Q: An arginine stands out from a helical patch on the target, an exopolysaccharide biosynthesis protein from Morganellaceae. The binder is a nanobody, and both chains are numbered sequentially.

Target: MQSYIKYKLHKWARKGSWLSDLLDRMFLRNKKIAIVSDNCWGIRLYKNLNRPYNTPFIGLTIPPDDFLKIISNLEEYLNIELKISDFSNADKFPVAFLSGIRINFIHYKNEEDAIEKWNRRRLRLMSFLNENGIDSIIFKSCHVDSKDDVFVKKFKELDLKRKIFLEKDSIIIKRNGDFPDGLELYEIRLLYYFNFIKLFKYL

Starting binder: QVQLVESGGGLVQPRGSLRLSCAASGFIFRIIFISWYRQAPGKEREMVSTINGSGKFTNYSDSVKGRFTISRDNAKNTVYLHMNSLKPEDTAVYYCNADTDDDNPWGQGTQVTVSS

Predicted starting complex, target first:
Amino acid sequence: MQSYIKYKLHKWARKGSWLSDLLDRMFLRNKKIAIVSDNCWGIRLYKNLNRPYNTPFIGLTIPPDDFLKIISNLEEYLNIELKISDFSNADKFPVAFLSGIRINFIHYKNEEDAIEKWNRRRLRLMSFLNENGIDSIIFKSCHVDSKDDVFVKKFKELDLKRKIFLEKDSIIIKRNGDFPDGLELYEIRLLYYFNFIKLFKYL
Amino acid sequence: QVQLVESGGGLVQPRGSLRLSCAASGFIFRIIFISWYRQAPGKEREMVSTINGSGKFTNYSDSVKGRFTISRDNAKNTVYLHMNSLKPEDTAVYYCNADTDDDNPWGQGTQVTVSS
């Protein structure tokens, strides 16, 4: 009974994503926006607001420990140019190790595509960081893949002003316990819209 | 479309100086950044320096920090790379590149050779 009710709530929220898109356009049109996510969560916000991407964290995934490392030292890692020598042999999508940080370019055609877009977008985020400071950047993670209570505690304890962790228990228990990917989590943001929109307060 | 034309390359002695120019034309209002890249023979292309439209944001690779300065003249729509304390390792073809909304055009490049 409870899982069926949650299933219907998610279905309703996905059907109402056009309303979330409208609300985003109304509330966020003039806001400064930069998103750092370990998956594809925030891609559609940029598209909905008709903005060019100003973050390299687009169309990719980063393993939990590597994500903590890169966001804890963000400016340092953004200053490193991604090069073809950083890529490993991978069979499904380009995989790079940027000074030890594994980046899975899951939505990229090839290594050259990933290099071009990462390097261009990291400079955009560095420019945003220089102008607006780290407190203006939104950091997002969630319970996708292998994140344990130690990770969640470390993420929540980071000295980052604007962060959100999407927990499986707080908003989303899906059918059979599968946790939604970043795009699905974004589509149902009507279920957590106040927490979502609060991230942009005073931007 | 944005077009970019580099100039100012040449042969220079070690510890010498050189100024490269990147002249932009076309839809220049779409340019977010102008960047200098370089490619030495047998090596992959690497970023050297970047400047935004206002000139308030600049960035340098570690290999050129303190030696190279990027600047722009908005009246001429031209970005300059002032290269000082040149080393043989700086020998490369230097390219400028524009980051725009739609495309990322490259110039044809200008050769810089630092004699040994």

How do they meet?

A: That arginine, R124, and nearby R120 form salt bridges with the binder's D99 in CDR3. The binder's F33 and F57 rest against the same helical stretch, while its framework reaches target residues around K83. Every structure and binding effect here, however plausible, is a prediction rather than a measurement.

Q: Taking that binder as the reference, what do N52H in CDR2 and T100D in CDR3 do?

A: The pair is predicted to be very harmful. In the reference, N52 grazes the target's S127 and the backbone of T100 hydrogen-bonds to R124. The new design has no reliable placement, and neither swap can be singled out.

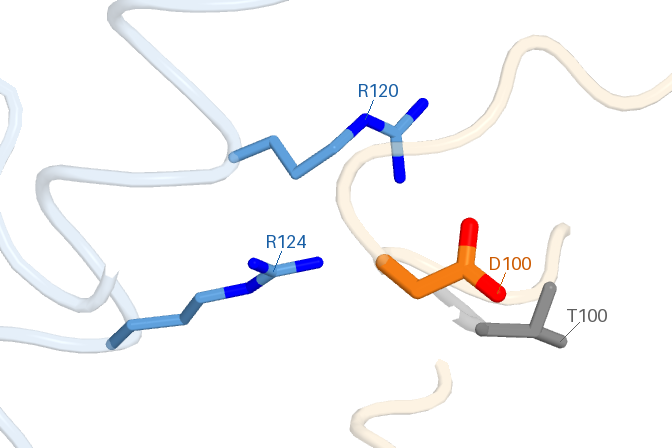
T100D overlaid on the earlier pose near R120 and R124, with the old side chain gray, the new one orange and target residues blue. Only one of the repeated predictions is pictured each time, with dashes for its possible hydrogen bonds; a bond that most other predictions lack is treated as absent in the text.

Q: What about I28T in CDR1 with K56S in CDR2?

A: The modelled interaction gets stronger, and this design becomes the reference. Position 28 makes no lasting contact either way, and position 56 only brushes the target's N130, so the contacts don't explain the gain.

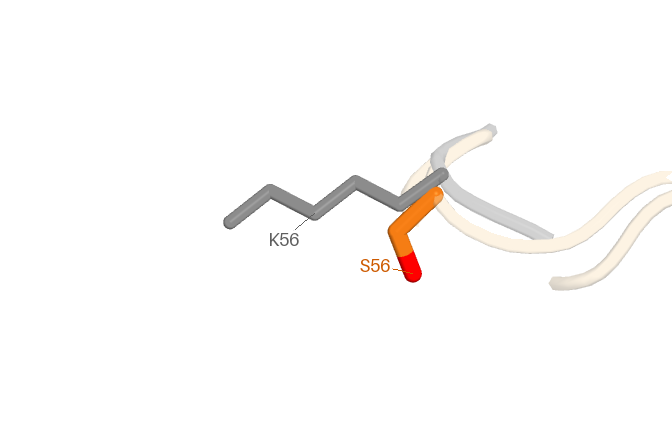
K56S, with no target residue close enough to draw.

Q: And T100R?

A: It comes out behind in the prediction. T100 has no stable contact in this reference, whereas R100 makes a backbone hydrogen bond to the target's R120. The binder's N52 and S56 gain hydrogen bonds too, but its F33 leaves L123 and its E44 leaves K83 and I84.

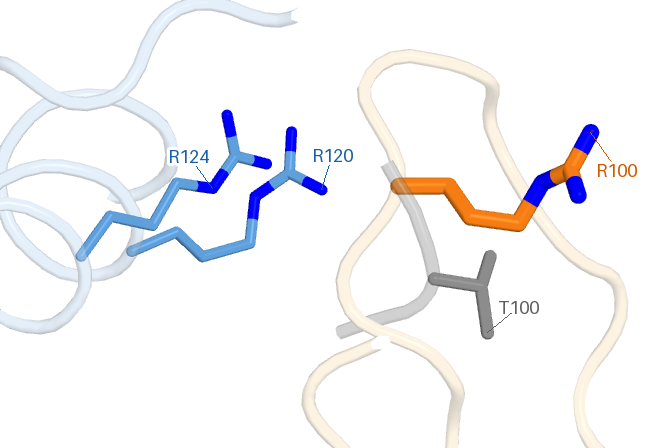
T100R beside the target's R120 and R124.

Q: How does F57L in CDR2 fare?

A: It is predicted to destabilize the complex severely. F57 lies across the target's M126, S127 and N130, and with leucine no dependable pose emerges. Leucine is still hydrophobic, which suggests that the ring's size and flat shape matter.

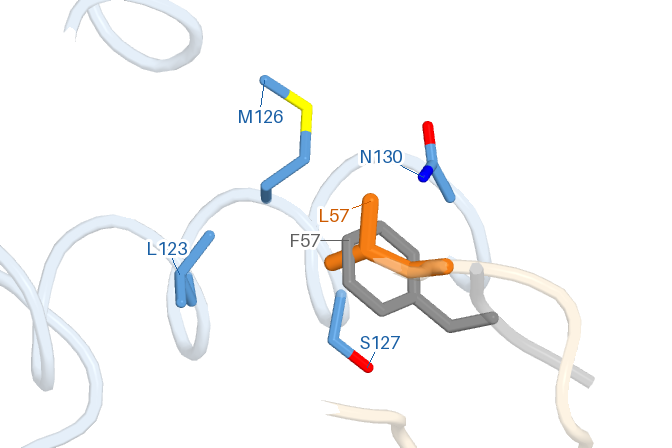
F57L with the target's L123, M126, S127 and N130.

Q: What happens with N104T in CDR3?

A: The modelled interaction gets weaker. N104 hydrogen-bonds to the target's E116, while the shorter threonine finds no lasting partner. The binder shifts, gaining hydrogen bonds from N52 but losing E44's hold on the target's K83, I84 and S85.

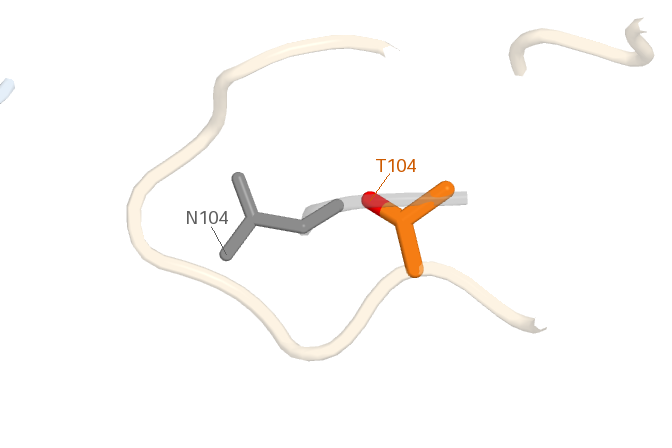
N104T, with the old binder overlaid on the new pose and no target residue close enough to draw.

Q: Suppose S35Y in CDR1 comes with N52Y, D99N and N104G?

A: That design falls far behind in the prediction. The binder sits differently, with Y35 against the target's R44 and K47, Y52 against L183, and N99 at Y53 and H107. The salt bridge to R124 and the hydrogen bond to E116 are gone, and the new contacts apparently don't compensate.

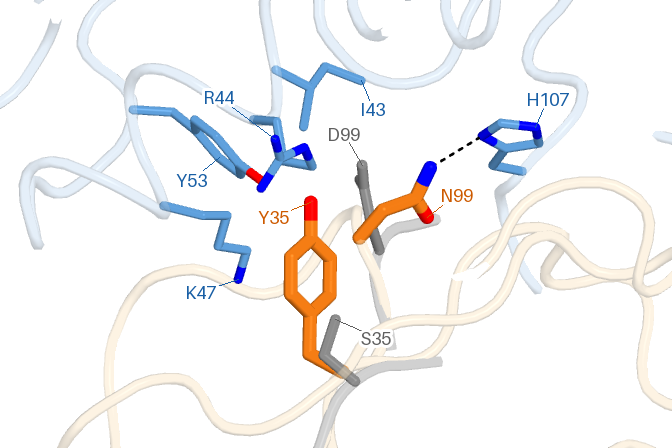
D99N and S35Y near the target's I43, R44, K47, Y53 and H107, with the old binder overlaid on the new pose.

Q: What of I32V, F33Y, F57M and D101Q?

A: Together they are predicted to be very harmful. The binder's I32 and D101 only skim the target, but F33 presses on L123, R124 and S127. No trustworthy pose remains. Losing the F57 ring could be enough, so the other swaps can't be judged.

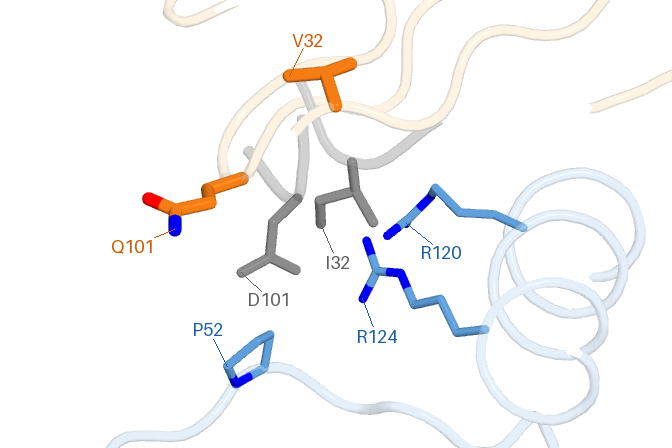
D101Q and I32V overlaid on the earlier pose near the target's P52, R120 and R124.

Q: And F33Y with S35D, F57I and N104D?

A: The modelled interaction gets much weaker, and the binder has no reliable placement. Both phenylalanines change, and acids land near the target's hydrophobic L123 and acidic E116. Any of these could contribute.

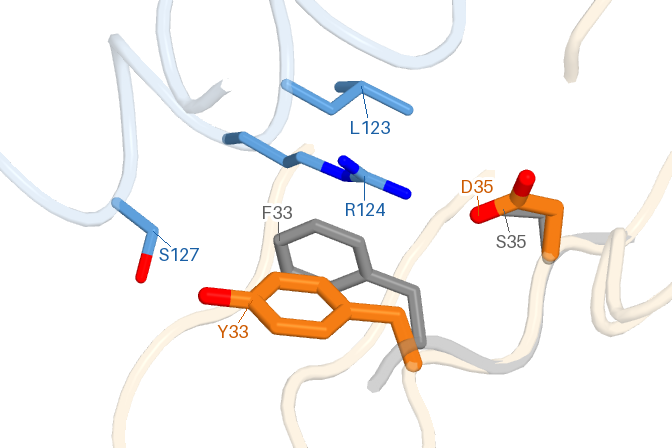
F33Y and S35D overlaid on the earlier pose near the target's L123, R124 and S127.

Q: What does S54T in CDR2 do?

A: It is predicted to be harmless, with no clear gain, so the reference stays. Neither side chain holds a contact with the target, and the extra methyl group probably faces solvent.

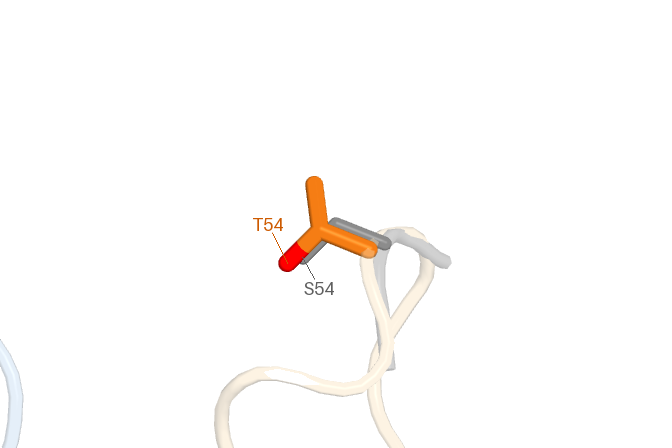
S54T, with no target residue close enough to draw.

Q: How about T50I, S56R, F57N and D99E?

A: They are predicted to destabilize the complex greatly, leaving no dependable pose. In the reference, T50 rests on the target's L123 and S56 is at the edge, near N130. The design also removes the F57 ring and lengthens the acid facing R124, so the cause can't be isolated.

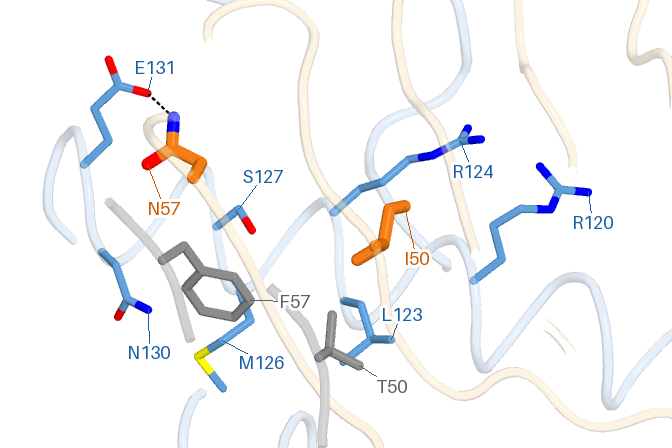
F57N and T50I with the target's R120, L123, R124, M126, S127, N130 and E131.

Q: What does D99Q do by itself?

A: It comes out behind in the prediction. Glutamine still lies against the target's R120 and hydrogen-bonds to its backbone and to R124, but cannot form aspartate's salt bridge. A negative charge seems to suit these arginines better than a neutral amide.

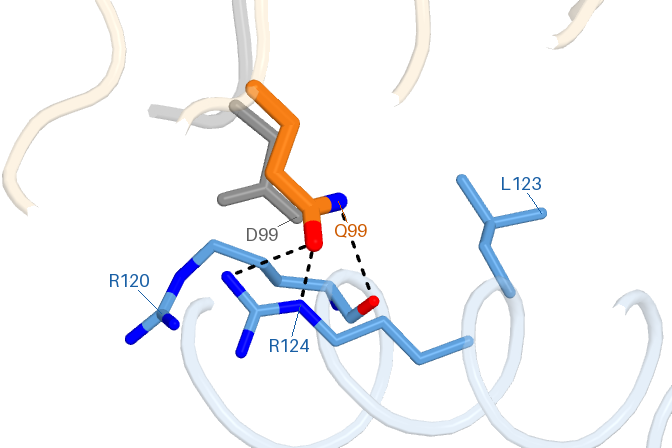
D99Q with the target's R120, L123 and R124.

Q: And D99Q alongside S56H, F57Y and D101W?

A: The modelled interaction gets far weaker, with no reliable pose. Besides losing the salt bridge, the design adds bulk where the binder's S56 and D101 graze the target. Tyrosine keeps a ring at 57, but its own effect is hidden among the others.

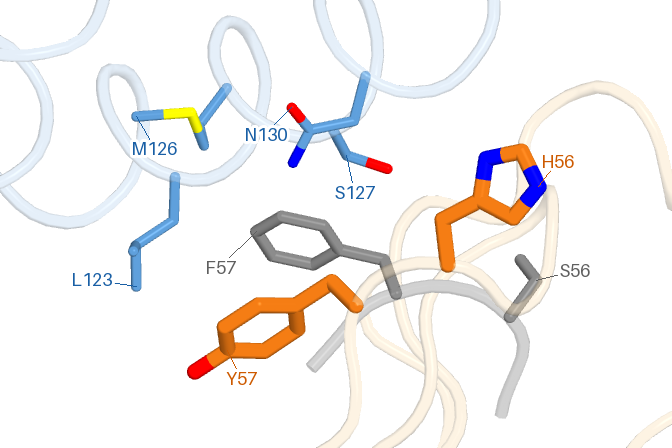
F57Y and S56H with the target's L123, M126, S127 and N130.

Q: What comes of I31D, I32V, D101G and N104T?

A: This design comes out ahead in the prediction and becomes the reference. In CDR1, D31 and V32 make no lasting contact, while G101 stays at the fringe. T104 gives up the hydrogen bond to the target's E116 and rests on R120. The binder's N52 now hydrogen-bonds to S127 and E131, and S56 to E131, as F33 leaves L123 and E44 leaves K83 and I84.

T100R made a similar trade and fell behind, so those bonds alone don't explain the gain. N104T also lost on its own, so its effect may depend on the accompanying swaps.

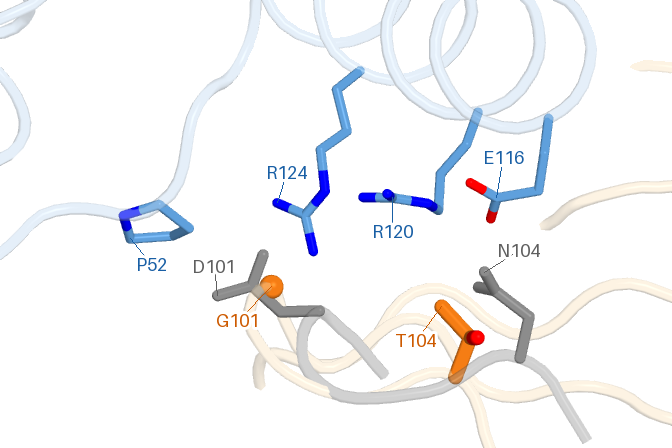
N104T and D101G with the target's P52, E116, R120 and R124.

Q: What does T100R do in this reference?

A: Here it is predicted to be helpful, and it is carried forward. T100 brushes the target's R124 and R100 has no stable partner, so the contacts offer no reason. The same swap was predicted to be harmful earlier, which suggests that the surrounding loop matters.

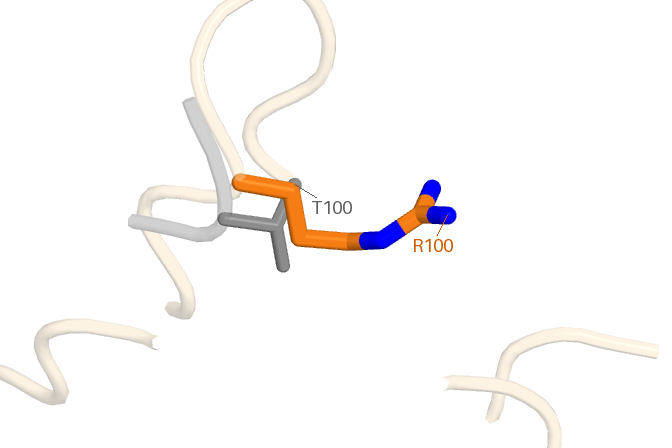
T100R, with no target residue close enough to draw.

Q: What about S56A with F57V?

A: The prediction puts them far behind, without a trustworthy pose. Alanine lacks the hydroxyl that hydrogen-bonds to the target's E131, and valine is probably too small to span M126, S127 and N130.

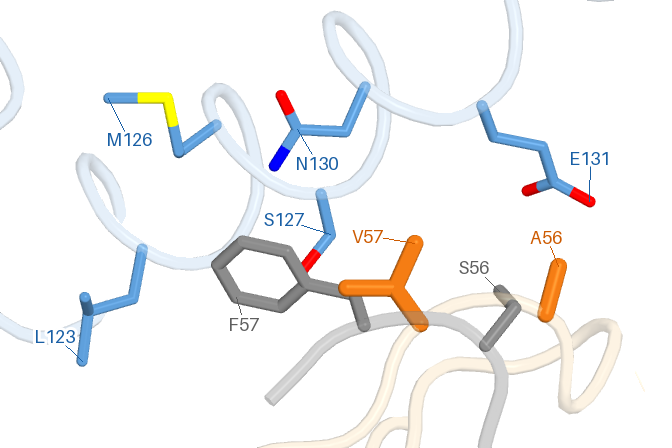
F57V and S56A with the target's L123, M126, S127, N130 and E131.

Q: And N59T in CDR2?

A: The modelled interaction is about unchanged, and the reference stands. N59 rests on the target's L123, whereas threonine only skims L123 and M126. That contact seems to have some latitude.

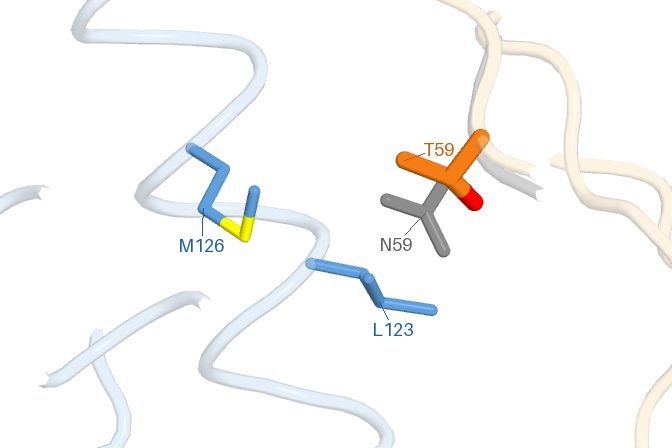
N59T beside the target's L123 and M126.

Q: How do N52Q, S56D, N59G and T104I fare?

A: They are predicted to destabilize the complex greatly. Q52 keeps the hydrogen bonds to the target's S127 and E131, but D56 loses E131, perhaps through charge repulsion. G59 scarcely reaches L123, and I104 leaves R120. The binder shifts, its Y37 meeting E116 while F57 slips off N130. No single swap can be blamed.

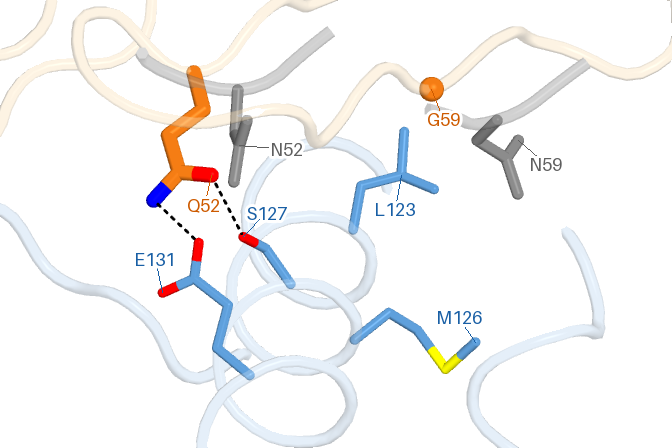
N52Q and N59G with the target's L123, M126, S127 and E131.

Q: Which design is best overall?

A: The one carrying I28T, I31D, I32V, K56S, T100R, D101G and N104T. It comes out far ahead of the start in the prediction, with a confidently modelled interface.

Final binder: QVQLVESGGGLVQPRGSLRLSCAASGFTFRDVFISWYRQAPGKEREMVSTINGSGSFTNYSDSVKGRFTISRDNAKNTVYLHMNSLKPEDTAVYYCNADRGDDTPWGQGTQVTVSS

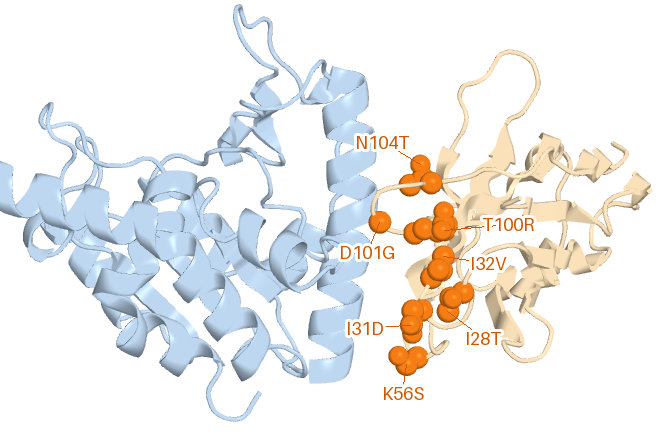
The final complex, with the target pale blue, the binder pale orange and the changed side chains as orange spheres.

Q: What does this target want from a binder?

A: The predictions favor phenylalanine at binder position 57, across the target's M126, S127 and N130, and aspartate at 99, paired with R120 and R124. These have the clearest support, because single swaps test them.

Around them, the best design has F33 against R124 and S127, T50 and N59 on L123, and T104 on R120. Its small polar N52 and S56 hydrogen-bond to E131, with N52 also reaching S127. Threonine appears tolerated at 54 and 59, while the preferences at 100 and 104 seem to depend on context.

The predictions disfavor replacing F57, since every design that does so loses a reliable pose, and neutralizing D99. More tentatively, they argue against an acid at 56 facing E131.